# Reading the surface of Sm D2 with a nanobody

A lysine stood among leucines and an isoleucine on the strands of this site, placing a positive charge beside a hydrophobic patch and near a proline-rich loop. The target was the probable small nuclear ribonucleoprotein Sm D2. Nothing was tested at the bench: every structure and every effect on binding was a model's prediction.

Target sequence: MSRMNDETMEDKPDDSNGPLSILMDSVNNNTQVLINVRNNKKLLGRVRAFDRHCNMVLENVKEIWTEVPKTAKGKKKAKPINKDRFISKMFLRGDSVILVLKNPLGAPPQAN

Starting nanobody: EVQLVESGGGLVQAGGSLRLSCVASGITISDDVMAWYRQPPGNERDWVATIIISFPFYADSVKGRFTVSRDNAKNTLYLQMNSLEPEDTATYYCWDYIRPIWGQGTLVTVSS

Predicted complex (target, then binder):
């Protein structure tokens, strides 16, 4: 493209056809993404900003995970408990990202 | 080999209830992001519900009437549909975001 080097948006990727297009779509269309993170948590939220390393600022995040409680005695394996919390805004390091799902609560994916 | 098979559809009177099942074979769905979509006759496929771990999310049109759940021991996703209305008439599809893969659908007809 004939993009001038004017740097109006530092670190913002410029191509909707690139591998970061899922993140760009979230910024542009204010749609949710679901992010699997290396610590076994999932983040359902909206991308406000990102860079080419997948570092992200996320907003209105529902953080979702499971825990296996430890019983004090008996040592019987407890069933997992689902946990969640709300985070209004957060920074996520790109190297913590395992995978990103686009718009899990919306329009149907293209059928094959 | 890998497939999702929906069942439980049929003809029901308005105000009635149905429970749909989506049985997965060739894959394990216990941790997958799963959803129900529906396609009314002559219309586009619409989002109904998504389950992330065990957290359910619903379209506004079904909230309070439908319940999505998952039985990991049976490798099955469920949709409990209560207080059915004629507008709920559609073919209901199970979707696995991770593979990705669609089920083949089960028809629900709600008569007034």
């Amino acid at each position: 493209m004939s993009r001038m080097n004017d740097e109006t948006m530092e670190d913002k990727p410029d191509d909707s056809n690139g591998p970061l297009s899922i993140l760009m779509d979230s910024v542009n269309n204010n749609t949710q993404v679901l992010i699997n993170v290396r610590n076994n948590k999932k983040l359902l939220g909206r991308v406000r900003a990102f860079d080419r390393h997948c570092n992200m600022v996320l907003e209105n995040v529902k953080e979702i995970w499971t825990e296996v409680p430890k019983t004090a005695k008996g040592k019987k394996k407890a069933k997992p408990i689902n946990k969640d919390r709300f985070i209004s805004k957060m920074f996520l390091r790109g190297d913590s990202v395992i995978l990103v799902l686009k718009n899990p609560l919306g329009a149907p994916p293209q059928a094959n | 080999e890998v497939q999702l098979v929906e069942s439980g559809g049929g003809l029901v009177q308005a105000g009635g209830s149905l429970r749909l099942s989506c049985v997965a074979s060739g894959i394990t769905i216990s941790d997958d992001v799963m959803a129900w979509y529906r396609q009314p006759p002559g219309n586009e496929r619409d989002w109904v519900a998504t389950i992330i771990i065990s957290f359910p999310f619903y379209a506004d049109s079904v909230k309070g009437r439908f319940t999505v759940s998952r039985d990991n021991a049976k490798n099955t996703l469920y949709l409990q549909m209560n207080s059915l209305e004629p507008e709920d008439t559609a073919t209901y599809y199970c979707w696995d975001y991770i593979r990705p893969i669609w089920g083949q659908g089960t028809l629900v007809t709600v008569s007034s």

Residues are numbered sequentially along each chain, without an antibody scheme, and the lysine was the target's Lys42. Each step applied its replacements to the running best.

## 1. S54W

Ser54, in the binder's CDR2, hydrogen-bonded to target Asn82. Here S54W raised predicted binding and was carried forward. The tryptophan lay against target Asn82, Lys83 and Asp84 and hydrogen-bonded to the Lys83 backbone. Its broad ring probably covered strand surface that serine could not reach.

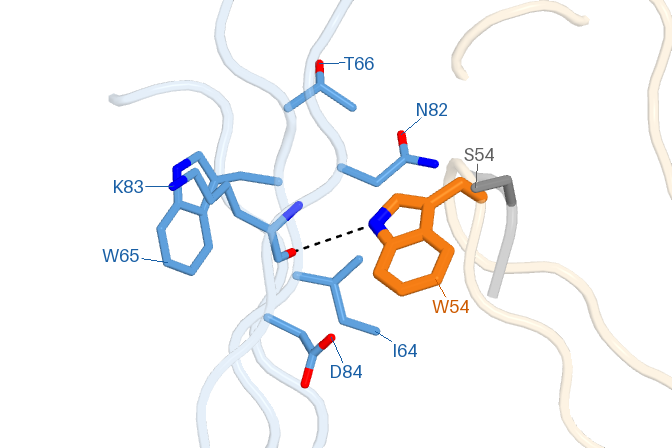
S54W, with the old side chain gray, the new one orange and target residues, including Asn82, Lys83 and Asp84, blue. The close-ups each come from a single predicted structure, whose polar contacts are dashed; some don't hold up in repeat predictions, and the text doesn't count them.

## 2. W54Y and Y97K

Binder Trp54 covered target Asn82 to Asp84, while Tyr97 in CDR3 touched target Pro104 and bonded to its backbone. Applied to the running best, W54Y with Y97K strongly disfavored modelled binding, and both were dropped. Tyr54 met only target Pro80, while Lys97 touched target Leu101 and Pro104 and bonded to the Asn103 backbone. Losing either original ring could have been responsible.

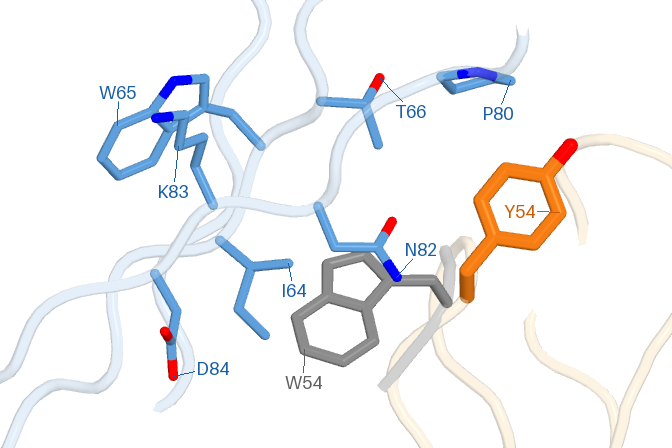
W54Y, with target Pro80, Asn82, Lys83 and Asp84.

## 3. F57G

Phe57 in CDR2 rested on target Leu44, Lys62, Ile64 and Leu105. With F57G, the binder was predicted to bind about equally well, and the running best kept Phe57. Glycine only grazed target Leu105, but binder Trp47 and Trp54 gained contact with target Gly106 and Ile64, respectively, which may have offset the loss.

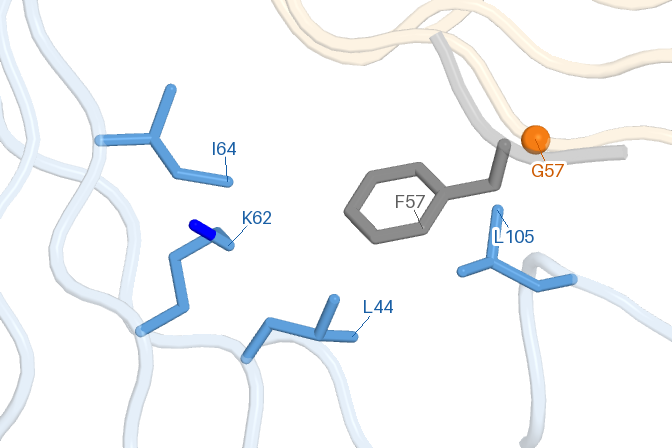
F57G, with target Leu44, Lys62, Ile64 and Leu105.

## 4. I98E

Ile98 in CDR3 only brushed target Leu99 and Leu101. Here I98E raised computed binding and joined the running best. Glutamate formed a salt bridge with target Lys42, hydrogen-bonded to Asn36 and leaned on Leu99. The carboxylate apparently supplied a partner for polar groups that isoleucine could not satisfy.

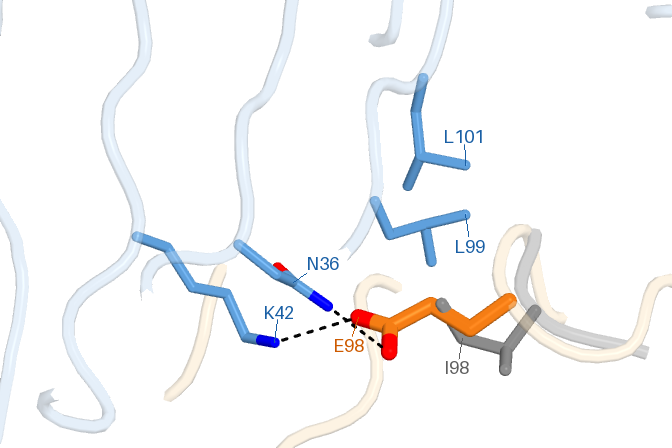
I98E, with target Asn36, Lys42, Leu99 and Leu101.

## 5. E98L

Binder Glu98 engaged target Asn36, Lys42 and Leu99. Applied to the running best, E98L disfavored predicted binding and was set aside. Leucine settled against target Leu99 and Leu101, but this nonpolar contact seemed a poor exchange for the salt bridge and hydrogen bond.

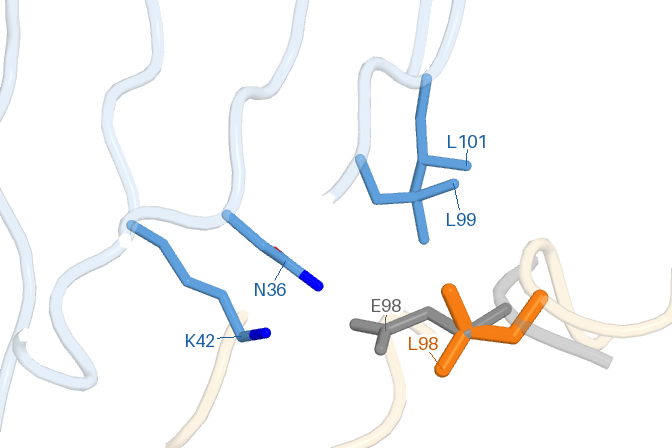
E98L, with target Asn36, Lys42, Leu99 and Leu101.

## 6. W54Q

Binder Trp54 by now covered target Ile64 and Asn82 to Asp84, and bonded to the backbones of Trp65 and Lys83. With W54Q, the binder was expected to bind far worse, so tryptophan stayed. Glutamine retained only target Asn82. A flexible amide can donate hydrogen bonds, but it probably could not replace the indole's rigid, flat surface.

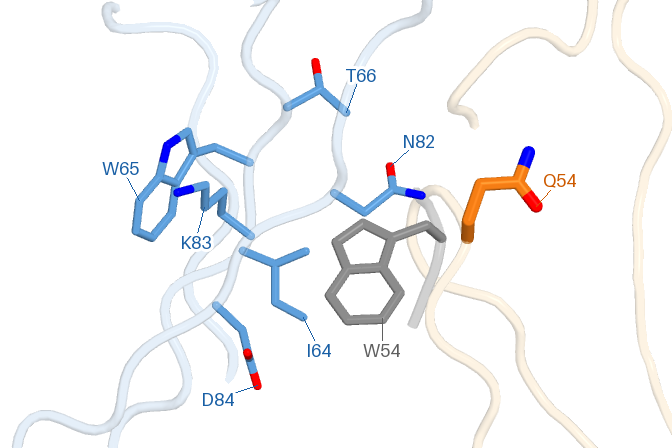
W54Q, with target Ile64, Trp65 and Asn82 to Asp84.

## 7. W54G and P100R

Binder Trp54 spanned the target strands bearing Ile64 and Lys83, whereas Pro100 in CDR3 had no lasting target contact. Here W54G with P100R lowered modelled binding, and neither was kept. Gly54 scarcely reached target Asn82, and Arg100 merely skimmed target Gln110 and Asn112. The missing indole was the likelier cause, although the replacements were not tested separately.

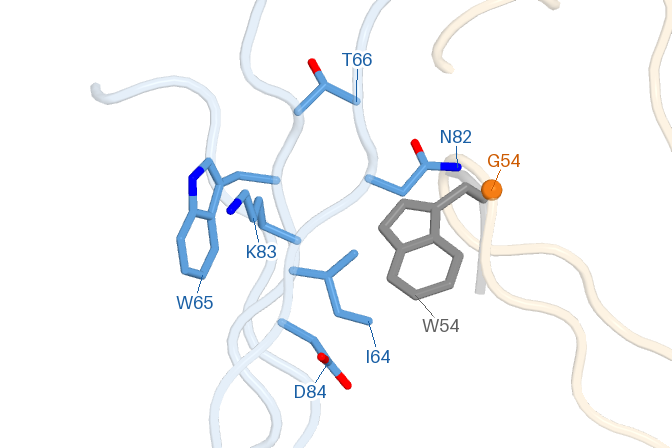
W54G, with target Ile64, Trp65 and Asn82 to Asp84.

## 8. D31P

Asp31 in CDR1 made glancing contact with target Lys42. Applied to the running best, D31P disfavored computed binding and was discarded. Proline found no steady partner. Binder Asp32 gained a salt bridge to target Lys42, but binder Ile52 lost target Leu44, and binder Trp54 lost target Ile64 and Trp65. Proline's constrained backbone may have shifted how the neighbouring loop sat.

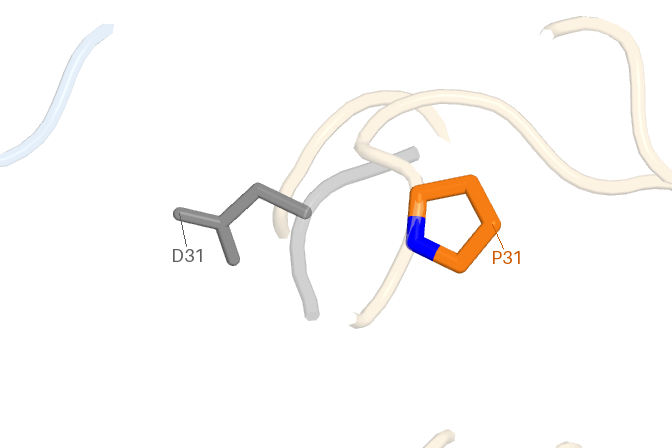
D31P, with the old binder laid onto the new pose and no target residue near enough to draw.

## 9. V33E

Val33 in CDR1 nestled against target Leu34, Lys42 and Leu101. With V33E, the binder was predicted to bind far worse, and valine remained. No reliable bound arrangement emerged, so contacts could not explain the result. Burying a charge beside leucines may have cost more than the nearby lysine could repay.

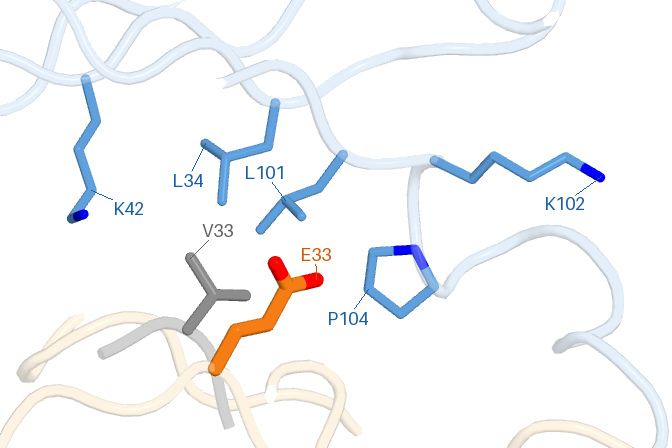
V33E, with target Leu34, Lys42 and Leu101.

## 10. V33W

The same binder valine, among target Leu34, Lys42 and Leu101, next became tryptophan. Here V33W sharply lowered predicted binding and was not retained. The ring touched both leucines but not the lysine, and hydrogen bonds disappeared from binder Thr50 to target Pro104 and from binder Glu98 to target Asn36. Its bulk probably displaced its neighbours.

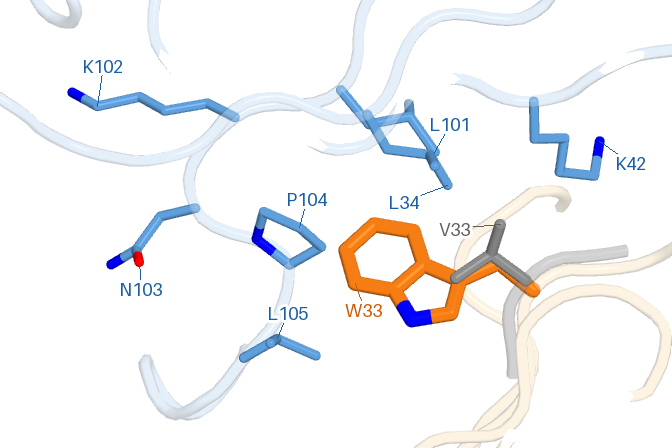
V33W, with target Leu34, Lys42, Leu101 and Pro104.

## 11. D31Q and I53V

Binder Asp31 grazed target Lys42, and Ile53 in CDR2 lay on target Lys42 and Ile64. Applied to the running best, D31Q with I53V was roughly neutral for modelled binding, and neither was adopted. Val53 kept the same partners, while Gln31 lightly touched target Lys42 and Thr66. The interface apparently changed too little to matter.

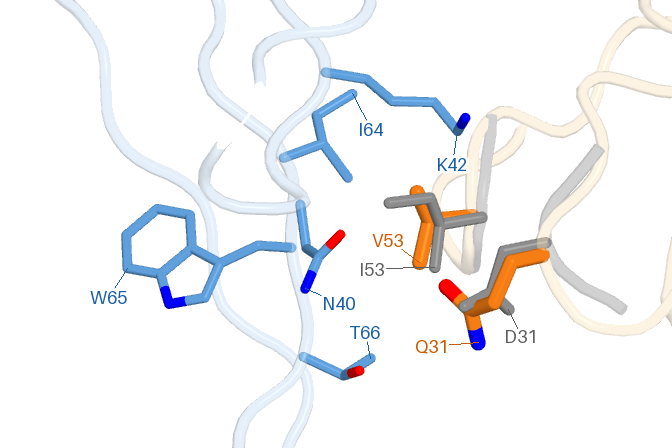
I53V and D31Q, with target Lys42, Ile64 and Thr66.

## 12. I53M

Binder Ile53 still rested on target Lys42 and Ile64. With I53M, the binder was expected to bind worse, so isoleucine stayed. Methionine kept those contacts and added target Trp65, but binder Trp54 lost its hydrogen bonds to the target backbone. The longer side chain may have nudged the indole out of alignment.

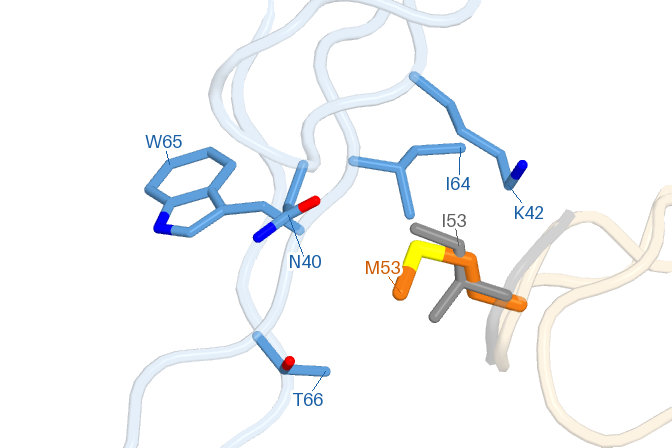
I53M, with target Lys42, Ile64 and Trp65.

## 13. I52L

Ile52 in CDR2 sat among target Leu34, Lys42, Leu44 and Ile64. Here I52L lowered computed binding and was dropped. Leucine kept all these partners except Lys42. Because the two side chains are isomers, the result suggested that the position of the branch mattered to the fit.

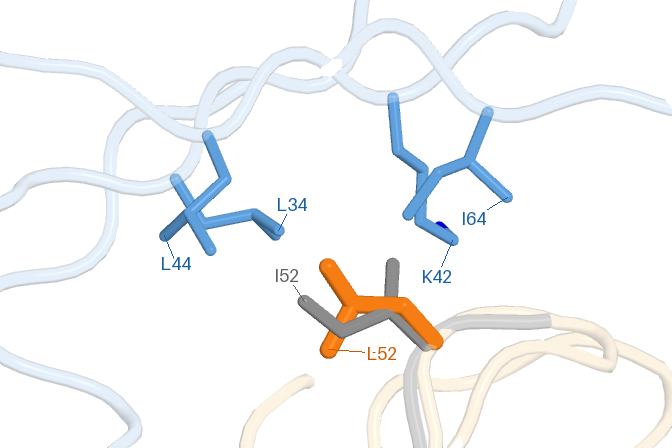
I52L, with target Leu34, Lys42, Leu44 and Ile64.

## 14. W54N and E98L

Binder Trp54 bridged the target strands around Ile64 and Lys83, and binder Glu98 engaged target Asn36, Lys42 and Leu99. Applied to the running best, W54N with E98L heavily disfavored predicted binding, and both were discarded. Asn54 hardly reached target Asn82, and Leu98 touched only target Leu101. E98L alone had done less harm, so losing the indole probably added to the cost.

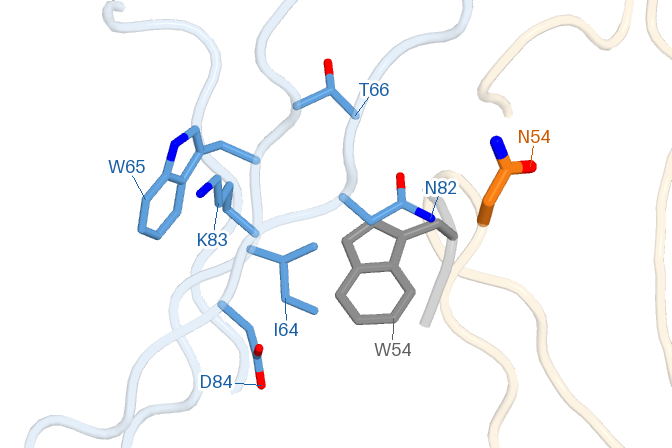
W54N, with target Ile64, Trp65 and Asn82 to Asp84.

## 15. W54S and Y97F

Binder Trp54 held the same strands, while binder Tyr97 lay on target Leu101 and Pro104 and bonded to the latter's backbone. With W54S and Y97F, the binder was predicted to bind far worse, and the running best stood. Serine only hydrogen-bonded to target Asn82, and phenylalanine kept tyrosine's packing without its hydrogen bond. Earlier steps pointed to position 54 as the likely cause, though this pair could not prove it.

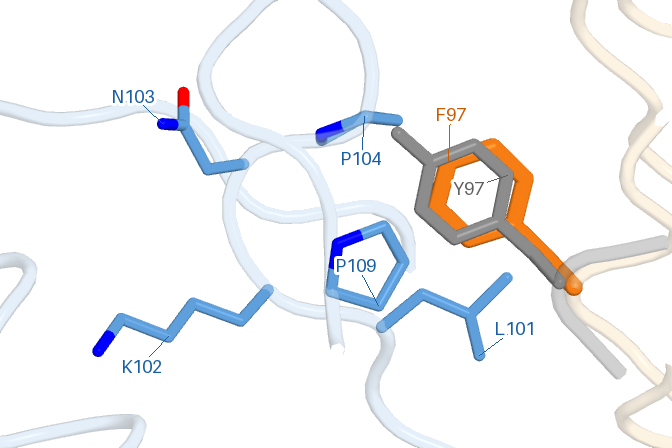
Y97F, with target Leu101, Pro104 and Pro109.

## 16. V33T and Y97F

Binder Val33 touched target Leu34, Lys42 and Leu101, and binder Tyr97 met target Leu101 and Pro104. Here V33T with Y97F raised modelled binding, and both were kept. Thr33 stayed against target Leu34 and hydrogen-bonded to Lys42, while Phe97 preserved the ring contacts but lost the backbone bond. Threonine plausibly offered the lysine a polar partner within a valine-sized space, but neither replacement could be credited alone.

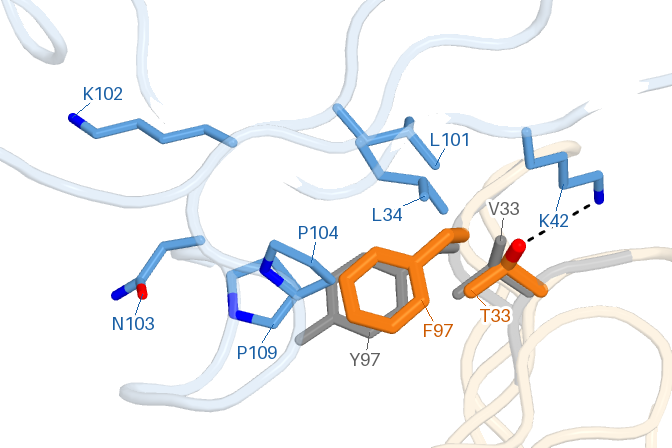
Y97F and V33T, with target Leu34, Lys42, Leu101 and Pro104.

## What the target wants from a binder

The best design overall carried V33T, S54W, Y97F and I98E. It was predicted to bind far better than the start, with a confidently modelled interface.

Final nanobody: EVQLVESGGGLVQAGGSLRLSCVASGITISDDTMAWYRQPPGNERDWVATIIIWFPFYADSVKGRFTVSRDNAKNTLYLQMNSLEPEDTATYYCWDFERPIWGQGTLVTVSS

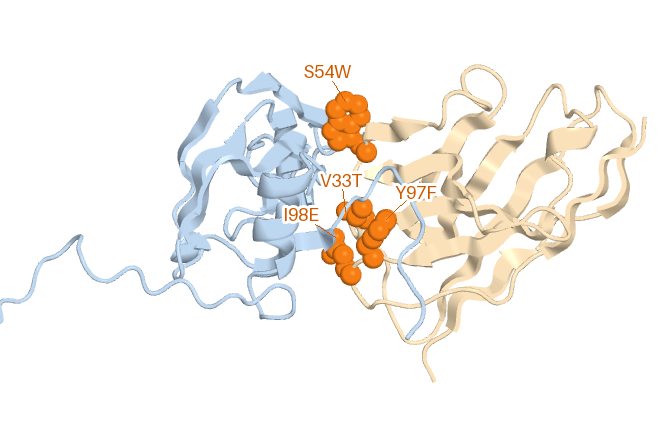
The whole final complex, with the target pale blue, the binder pale orange and side chains that differ from the start as orange spheres.

The predictions favored tryptophan at binder position 54, covering the target strands and bonding to their backbone. Beside it they favored branched hydrophobic residues: isoleucine at 52, and isoleucine or perhaps valine at 53. Target Lys42 was best served by glutamate at binder position 98 and a compact residue at 33, where threonine did well in company with phenylalanine at 97.

The target loop from Pro104 to Pro109 lay against binder Phe97 and against Tyr37, Arg45, Trp47, Thr50, Trp95 and Trp102, a largely aromatic group that was never varied. Binder Phe57 appeared dispensable despite its broad contact.

The predictions argued against smaller residues at binder position 54, glutamate or tryptophan at 33, aliphatic residues at 98, leucine at 52, methionine at 53 and proline at 31. Overall, they favored close-fitting nonpolar cover for the strands, with well-placed polar partners for the lysine among them.